A single valine, set in a loop of a transposase from Pseudomonadota, drew side chains from both a helix and a strand of the 92-residue minibinder modelled against it. All structures and effects described here were computed by comparing predicted complexes, and none was measured.

Target sequence: MTLPSGFQWTTSSTSRPGEVPTVIACDGVWVVAMFQRVDDGSWVATLDRHRNGPGGPSRRCSSYEQGRAGAEMWVARHEARLRDDVDQIRRYRDAVKANRLAKASIDPPFGWMG

Starting binder sequence: ESLKEIVKRVFKEMPKLFLRIVKIALNQIKKHKSPAANFIIKTKSKEEAELKKKLIEKRMKKYGKKYGLKLVNIKVEQNEDHWAVHIKLEKL

The two are predicted to dock like this:
């Protein structure tokens, strides 16, 4: 039920008070995103969103609540690796900001980010 | 499927799709006591996704207020083997 320190539920865009969160983020890095499908009303959770992008592998969930619980367990299970991924992305962001050059001169840590 | 076939099918489907969008959004807002709803529409191609995005934008502008909804964000994104229209609606 509880996310590790630094990971928090947030929204996929502008936040509103009381809005149901659909994204787990750490340092602004989205590691999970959840959405409801219009076709059948089922929920999907995109795991490792930061590595594979929005089109990466996803898991179908029977409800928002089931999806939320499963995502929290997944983050807890993979905490050390996710923190390393977040650190790599942070270092990339810092390097790009410091360089101010075209992104082509600094390779992103994960392919979909380019 | 050709571009002509995509356009014909999407226009034919749009009225029912729009009502389904409204239903899902209102259900999320009610069930979770949330001011907003987030959901996706899966499509086979970028062309279909972009067309659905345009038509949903037009229908939300014309009919959104009738259902107490406002379009906050709509975005076409490529997924692993398909495309998706990501939609966020807000309760008025």
């Amino acid at each position: 039920m509880t996310l590790p320190s630094g990971f928090q539920w947030t929204t996929s865009s502008t936040s509103r008070p009381g809005e149901v969160p659909t994204v787990i983020a750490c340092d602004g890095v989205w590691v999970v995103a959840m959405f409801q499908r219009v076709d059948d009303g089922s929920w999907v959770a995109t795991l490792d969103r930061h590595r594979n992008g929005p089109g990466g592998p996803s898991r179908r969930c029977s409800s928002y609540e089931q999806g939320r619980a499963g995502a929290e367990m997944w983050v807890a299970r993979h905490e050390a690796r996710l923190r390393d991924d977040v650190d790599q992305i942070r270092r990339y962001r810092d390097a790009v900001k410091a360089n101010r050059l075209a992104k082509a001169s600094i390779d992103p840590p994960f392919g979909w980010m380019g | 499927e050709s571009l002509k076939e995509i356009v014909k099918r999407v226009f034919k489907e749009m009225p029912k799709l729009f009502l389904r969008i409204v239903k899902i959004a209102l259900n999320q807002i009610k069930k979770h006591k949330s001011p907003a709803a987030n959901f996706i529409i899966k499509t086979k191609s970028k062309e279909e996704a972009e067309l659905k995005k345009k038509l949903i934008e037009k229908r939300m502008k014309k009919y959104g207020k009738k259902y107490g909804l406002k379009l906050v964000n709509i975005k076409v994104e490529q997924n692993e083997d398909h495309w998706a229209v990501h939609i966020k609606l807000e309760k008025l």

That valine was the target's V38, surrounded by R20, I21 and I24 from the binder's first helix and F39 and I41 from its first strand. The backbone of binder I40 paired with target Q36 and V38. Elsewhere, a binder loop lay along target R16 to V20, and the remaining strands reached target F35 and P54. Each mutant was made from, and compared with, the working design, meaning the best sequence up to that point.

The S34R+F39H mutant showed about the same predicted binding as the starting design, which was retained. In the binder's loop, S34 had hydrogen-bonded to the backbone of target V20, while F39 had rested against target Q36 and V38. Neither new side chain kept a steady contact, and the binder sat differently, so the tie does not show that the old contacts were dispensable.

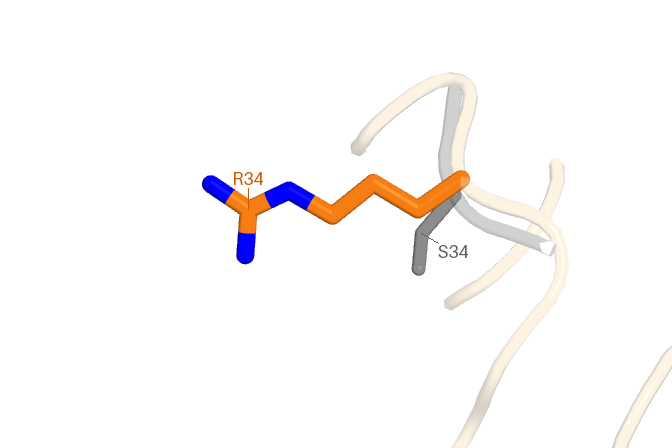
S34R, with the old binder laid onto the new pose, the old side chain gray and the new one orange; target residues, blue in close-ups, are too distant to be drawn here. Only one of the repeated predictions is pictured each time, with dashes for its possible hydrogen bonds; a bond that most other predictions lack is treated as absent in the text.

With R20F, binding was predicted to be far poorer. The binder's arginine had leaned on target V38, and the mutant could not be placed with confidence. Phenylalanine might seem a natural partner for valine, but this part of the target also carries D39, which may suit a flexible, positive side chain better than a rigid ring.

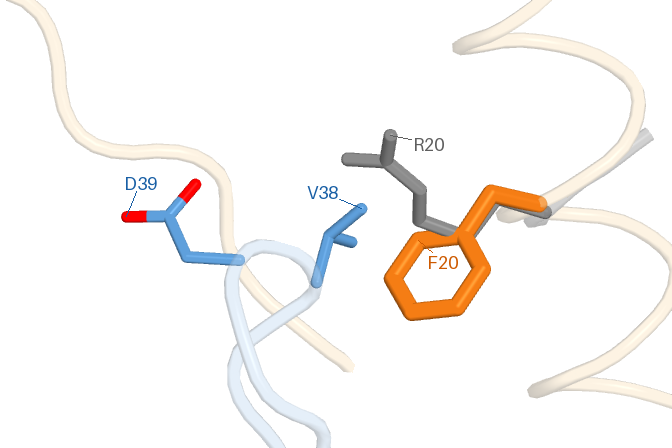
R20F on the binder, beside target V38 and D39.

S34H+I40M left the binder's modelled hold much looser. It replaced both the serine bonded to target V20 and the strand isoleucine lying against target F35 and R37, and no reliable pose emerged. Branched isoleucine favors strands, so methionine may have loosened the backbone pairing, although either substitution could have been responsible.

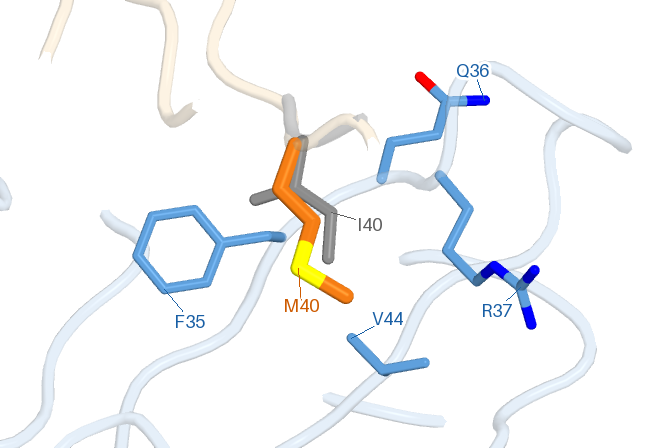
I40M laid onto the earlier pose, with target F35, Q36, R37 and V44.

Given I24Y+E77F, the mutant was expected to fall short of the working design. Binder I24 had touched target V38, and E77, in the second strand, had touched target P54. Both positions received larger, aromatic side chains. Crowding was possible, but the complex was too uncertain to show it.

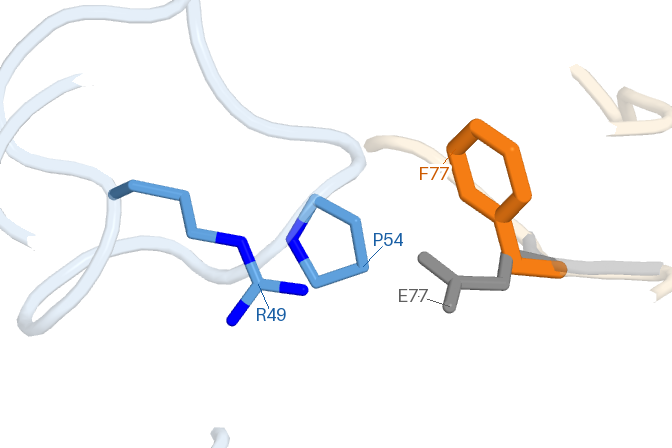
E77F laid onto the earlier pose, near target R49 and P54.

The model estimated that R20W+I41L diminished binding. Both original residues had enclosed target V38, one from the helix and one from the strand, and the mutant found no dependable position. The loss was consistent with an aromatic ring being unwelcome at binder position 20, though the leucine's share was unknown.

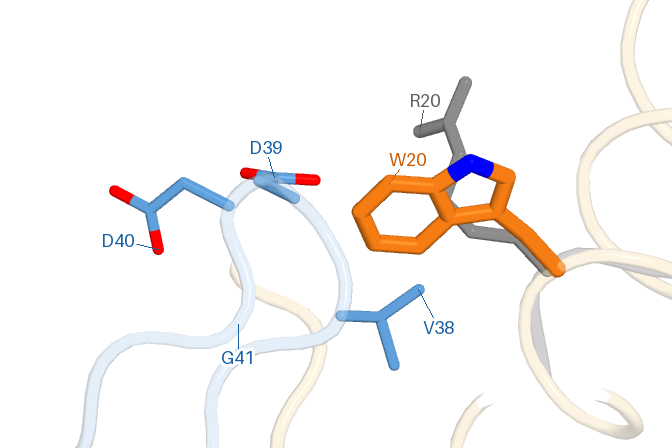
R20W laid onto the earlier pose, with target V38, D39, D40 and G41.

The I24K+K33I mutant showed reduced binding in the prediction. It put a charge where binder I24 had met target V38 and removed one from the loop, where K33 had only grazed target G18. With no trustworthy pose, the lost nonpolar contact at position 24 was a plausible cause but an unproven one.

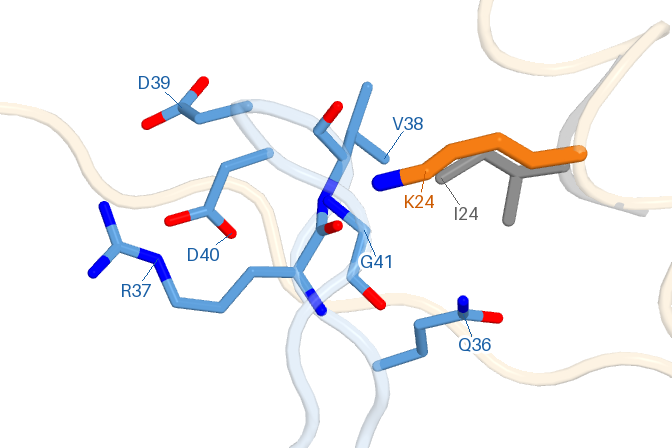
I24K laid onto the earlier pose, alongside target Q36 through G41.

When N38R+H86V was made, the expected binding was poorer. Binder N38, in the first strand, had hydrogen-bonded to target S12, and H86, in the third, had lain against target F35. Arginine may have been too long for the first role or valine too short for the second; the model left their new contacts unresolved.

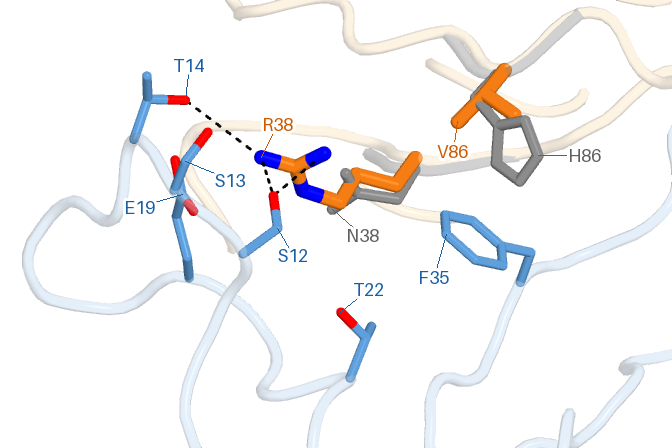
N38R+H86V on the binder, with target S12, S13, T14, E19, T22 and F35.

R20F+N79M left the predicted grip far weaker, with no well-defined placement. Besides the arginine next to target V38, it replaced a binder loop asparagine that had bonded to the backbone of target G55. Since R20F alone had already caused a large drop, this result said little about the methionine.

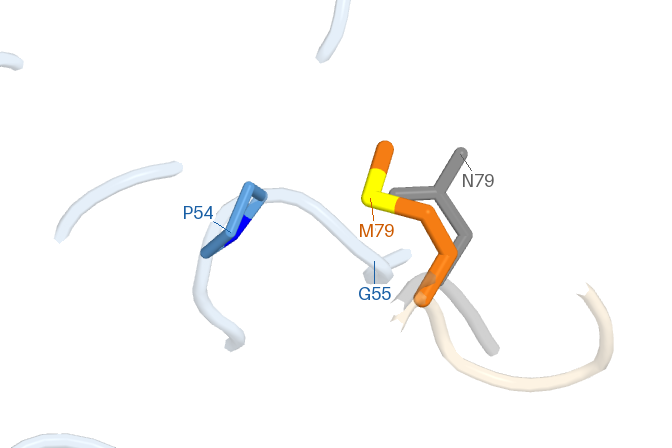
N79M laid onto the earlier pose, next to target P54 and G55.

With I21P+Q28S, the mutant was expected to fall well below the working design. In the binder's helix, I21 had contacted target V38, while Q28 had hydrogen-bonded to target Q36 and rested on W43. No convincing complex formed. Proline lacks the backbone hydrogen that a helix needs, and serine has less reach than glutamine, so either could have done harm.

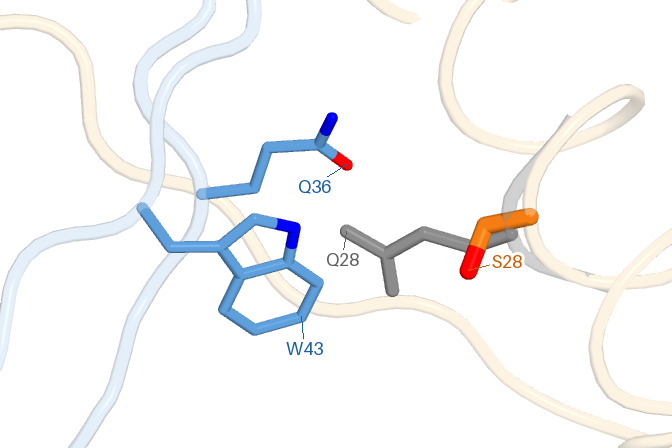
Q28S laid onto the earlier pose, facing target Q36 and W43.

By the model's estimate, I24V+A36P sharply diminished binding. Binder I24 had met target V38, and A36, at the start of the first strand, had met target E19; where their replacements sat was unclear. Valine trims only one carbon, whereas proline constrains the backbone, which made the proline the likelier culprit.

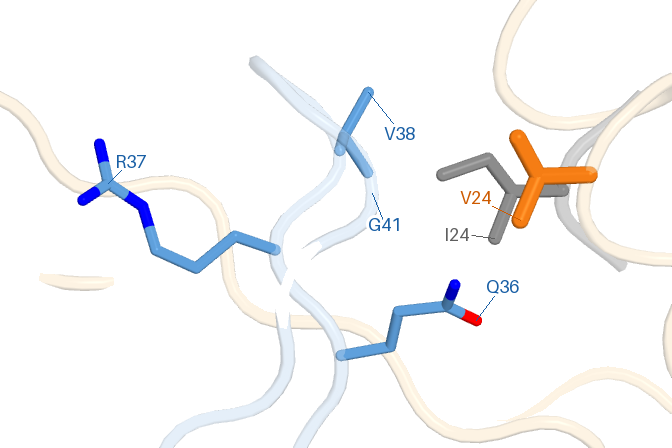
I24V laid onto the earlier pose, with target Q36, R37, V38 and G41.

The I24E mutant showed lower computed binding. As a lone substitution, it tied the loss to binder position 24. Although the mutant had no settled pose, a reasonable inference was that a carboxylate, which is costly to shield from water, could not stand in for a hydrocarbon against target V38.

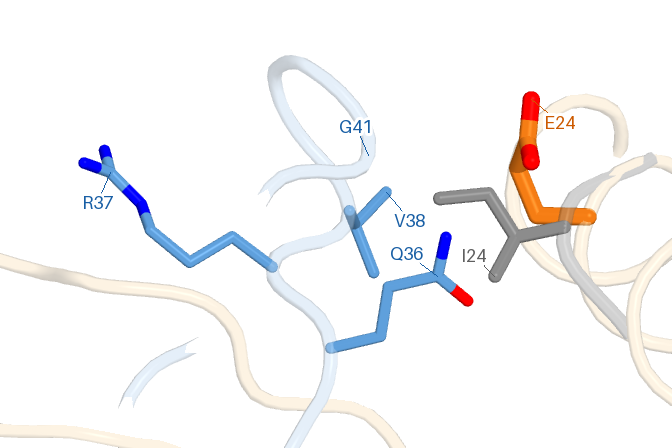
I24E on the binder, near target Q36, R37, V38 and G41.

Once Q28I+P35H was introduced, binding was predicted to be much poorer. Isoleucine could not supply the hydrogen bond from binder Q28 to target Q36, and histidine replaced a loop proline that had nestled against target R16, G18 and E19. The uncertain structure could not distinguish a lost bond from a slackened loop.

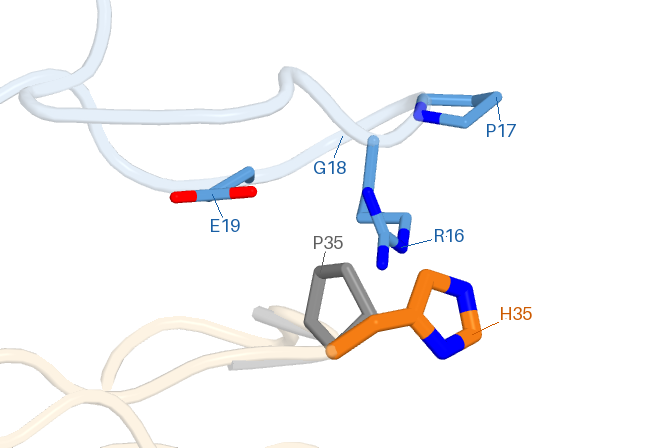
P35H laid onto the earlier pose, with target R16, P17, G18 and E19.

Q28V+Q78V left the modelled hold looser and the binder's position in doubt. Binder Q78, in the second strand, had merely brushed target P54 and G55, so suspicion fell more on the loss of Q28 and its contacts with target Q36 and W43. The starting sequence remained the working design.

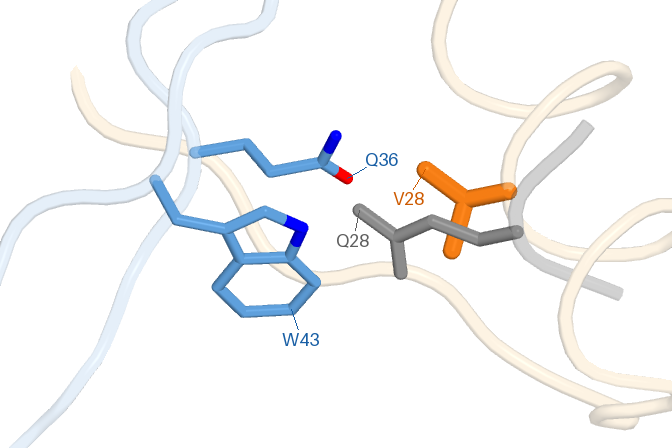
Q28V on the binder, opposite target Q36 and W43.

Given F39L+N79M, the mutant was expected to surpass the working design by a wide margin, and it took that design's place. Binder L39 kept the contact with target V38 but gave up Q36, while M79 still touched target G55 without the hydrogen bond. Further away, binder K88 gained a hydrogen bond to target S12, K91 gained a backbone hydrogen bond to target R16, and I24 drew away from target V38. The local contacts did not explain the gain. Perhaps the smaller leucine let the sheet settle differently, but neither substitution was tested alone.

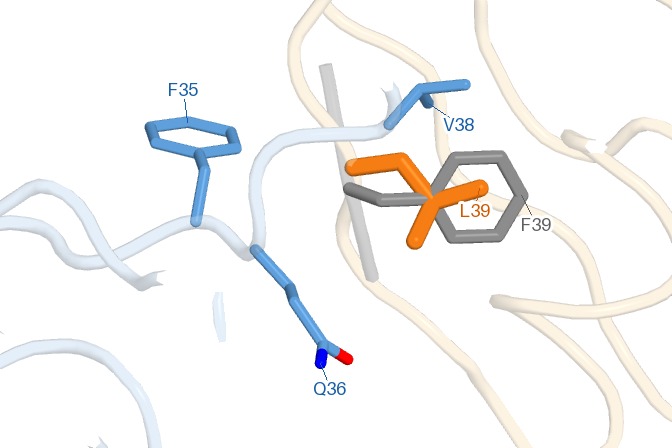
F39L on the binder, with target F35, Q36 and V38.

The model estimated that L17Y+S34P greatly diminished binding, and the pair was dropped. Binder L17 had scarcely reached target V38, whereas the tyrosine lay against it and hydrogen-bonded to D39. The proline, however, lost the serine's bond to the backbone of target V20 and only skimmed V20 and T22. Its neighbors slipped too: binder H32 left target V20, and P35 left target R16 and G18. New contacts from binder I24, P35 and N38 to target V38, T11 and M34, respectively, apparently did not make up for the disturbed loop.

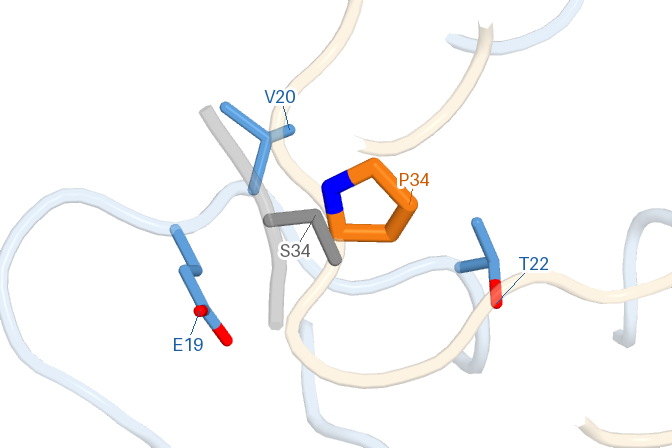
S34P, with the old binder laid onto the new pose, near target E19, V20 and T22.

The P35V+K88L mutant showed greatly reduced predicted binding and was also set aside. Binder P35 had fitted against target R16, G18 and E19, while K88 had hydrogen-bonded to target S12 and S13 and formed a salt bridge with E19. The binder now adopted another pose, with V35 just reaching target R60 and L88 against target F35 and V44. Both substitutions removed ties to the same target loop, which probably helped to position the binder.

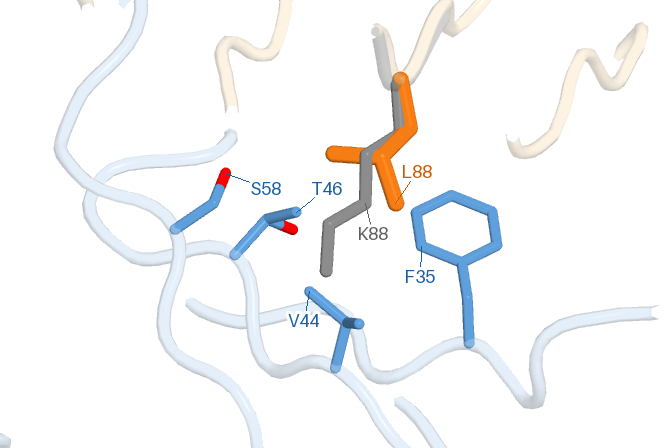
K88L, with the old binder laid onto the new pose, among target F35, V44, T46 and S58.

With I24V+K42E, binding was predicted to be better, and both substitutions were carried forward. In the working design, binder I24 had touched target Q36; valine touched both Q36 and V38. Binder K42, in the first strand, had no steady partner, and in the starting design it had sat near the like charge of target R37. Glutamate formed a salt bridge with that arginine. Either change could have helped, and valine's presence here strengthened the suspicion that proline had spoiled I24V+A36P.

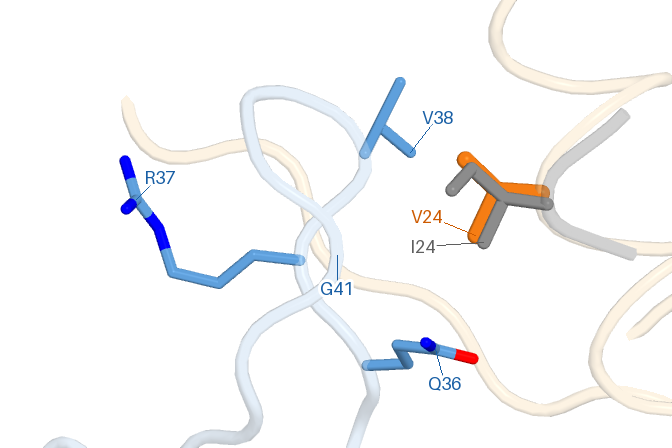
I24V on the binder, beside target Q36, R37, V38 and G41.

H86F left the computed hold tighter, and it joined the working design. The binder's histidine had lain against target F35, while phenylalanine reached both F35 and P54. A larger, less polar ring probably suited this nonpolar patch, a reading that also fitted the poorer result of the pair that placed a short valine here.

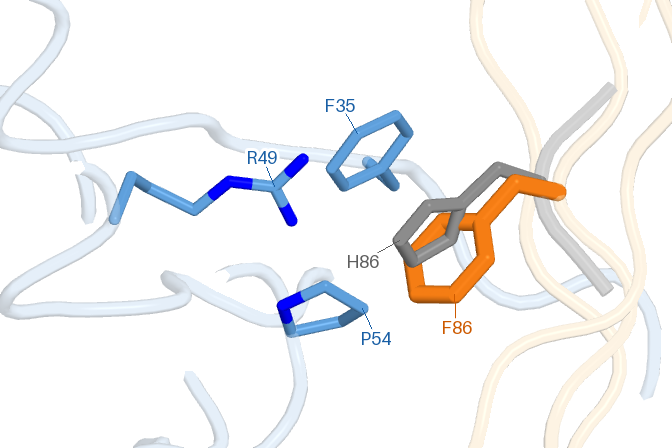
H86F on the binder, with target F35, R49 and P54.

The best design overall carried I24V+F39L+K42E+N79M+H86F. Its interface was modelled with confidence, and its predicted binding was far better than that of the start.

Final binder sequence: ESLKEIVKRVFKEMPKLFLRIVKVALNQIKKHKSPAANLIIETKSKEEAELKKKLIEKRMKKYGKKYGLKLVNIKVEQMEDHWAVFIKLEKL

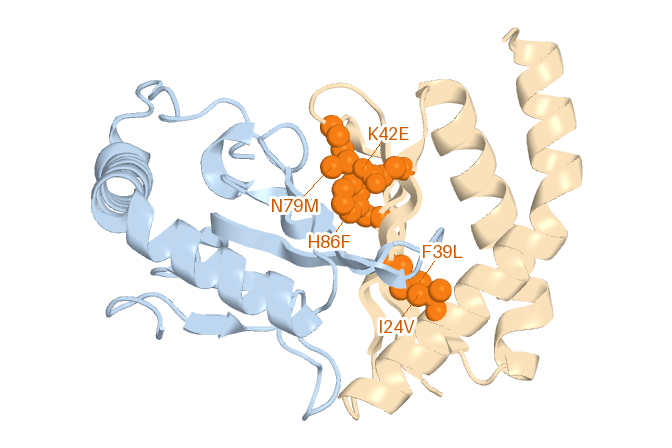
The whole final complex, with the target pale blue, the binder pale orange and the side chains that differ from the start as orange spheres.

Taken together, the predictions favored a binder that enclosed target V38 with aliphatic side chains, here I21, V24, L39 and I41, with R20 at the rim beside target D39. The binder's first strand paired its backbone with target Q36 and V38 through N38 and I40. The preferred design also offered an acid at position 42 to target R37 and a nonpolar ring at position 86 to target F35 and P54. Binder M79 had no steady contact in the final complex, where the backbone of Q78 bonded to target G55, so its value stayed uncertain.

Away from the valine, the predictions favored keeping the binder's polar anchors and loop shape: Q28 for target Q36 and W43, S34 for the backbone of target V20, P35 along target R16 to E19, and K88 for target S12, S13 and E19. Most of that evidence came from paired substitutions. The clearest things to avoid were phenylalanine at binder position 20 and glutamate at 24, each tested alone, followed by new prolines in the contacting helix, loop or strand, which always accompanied a large predicted loss.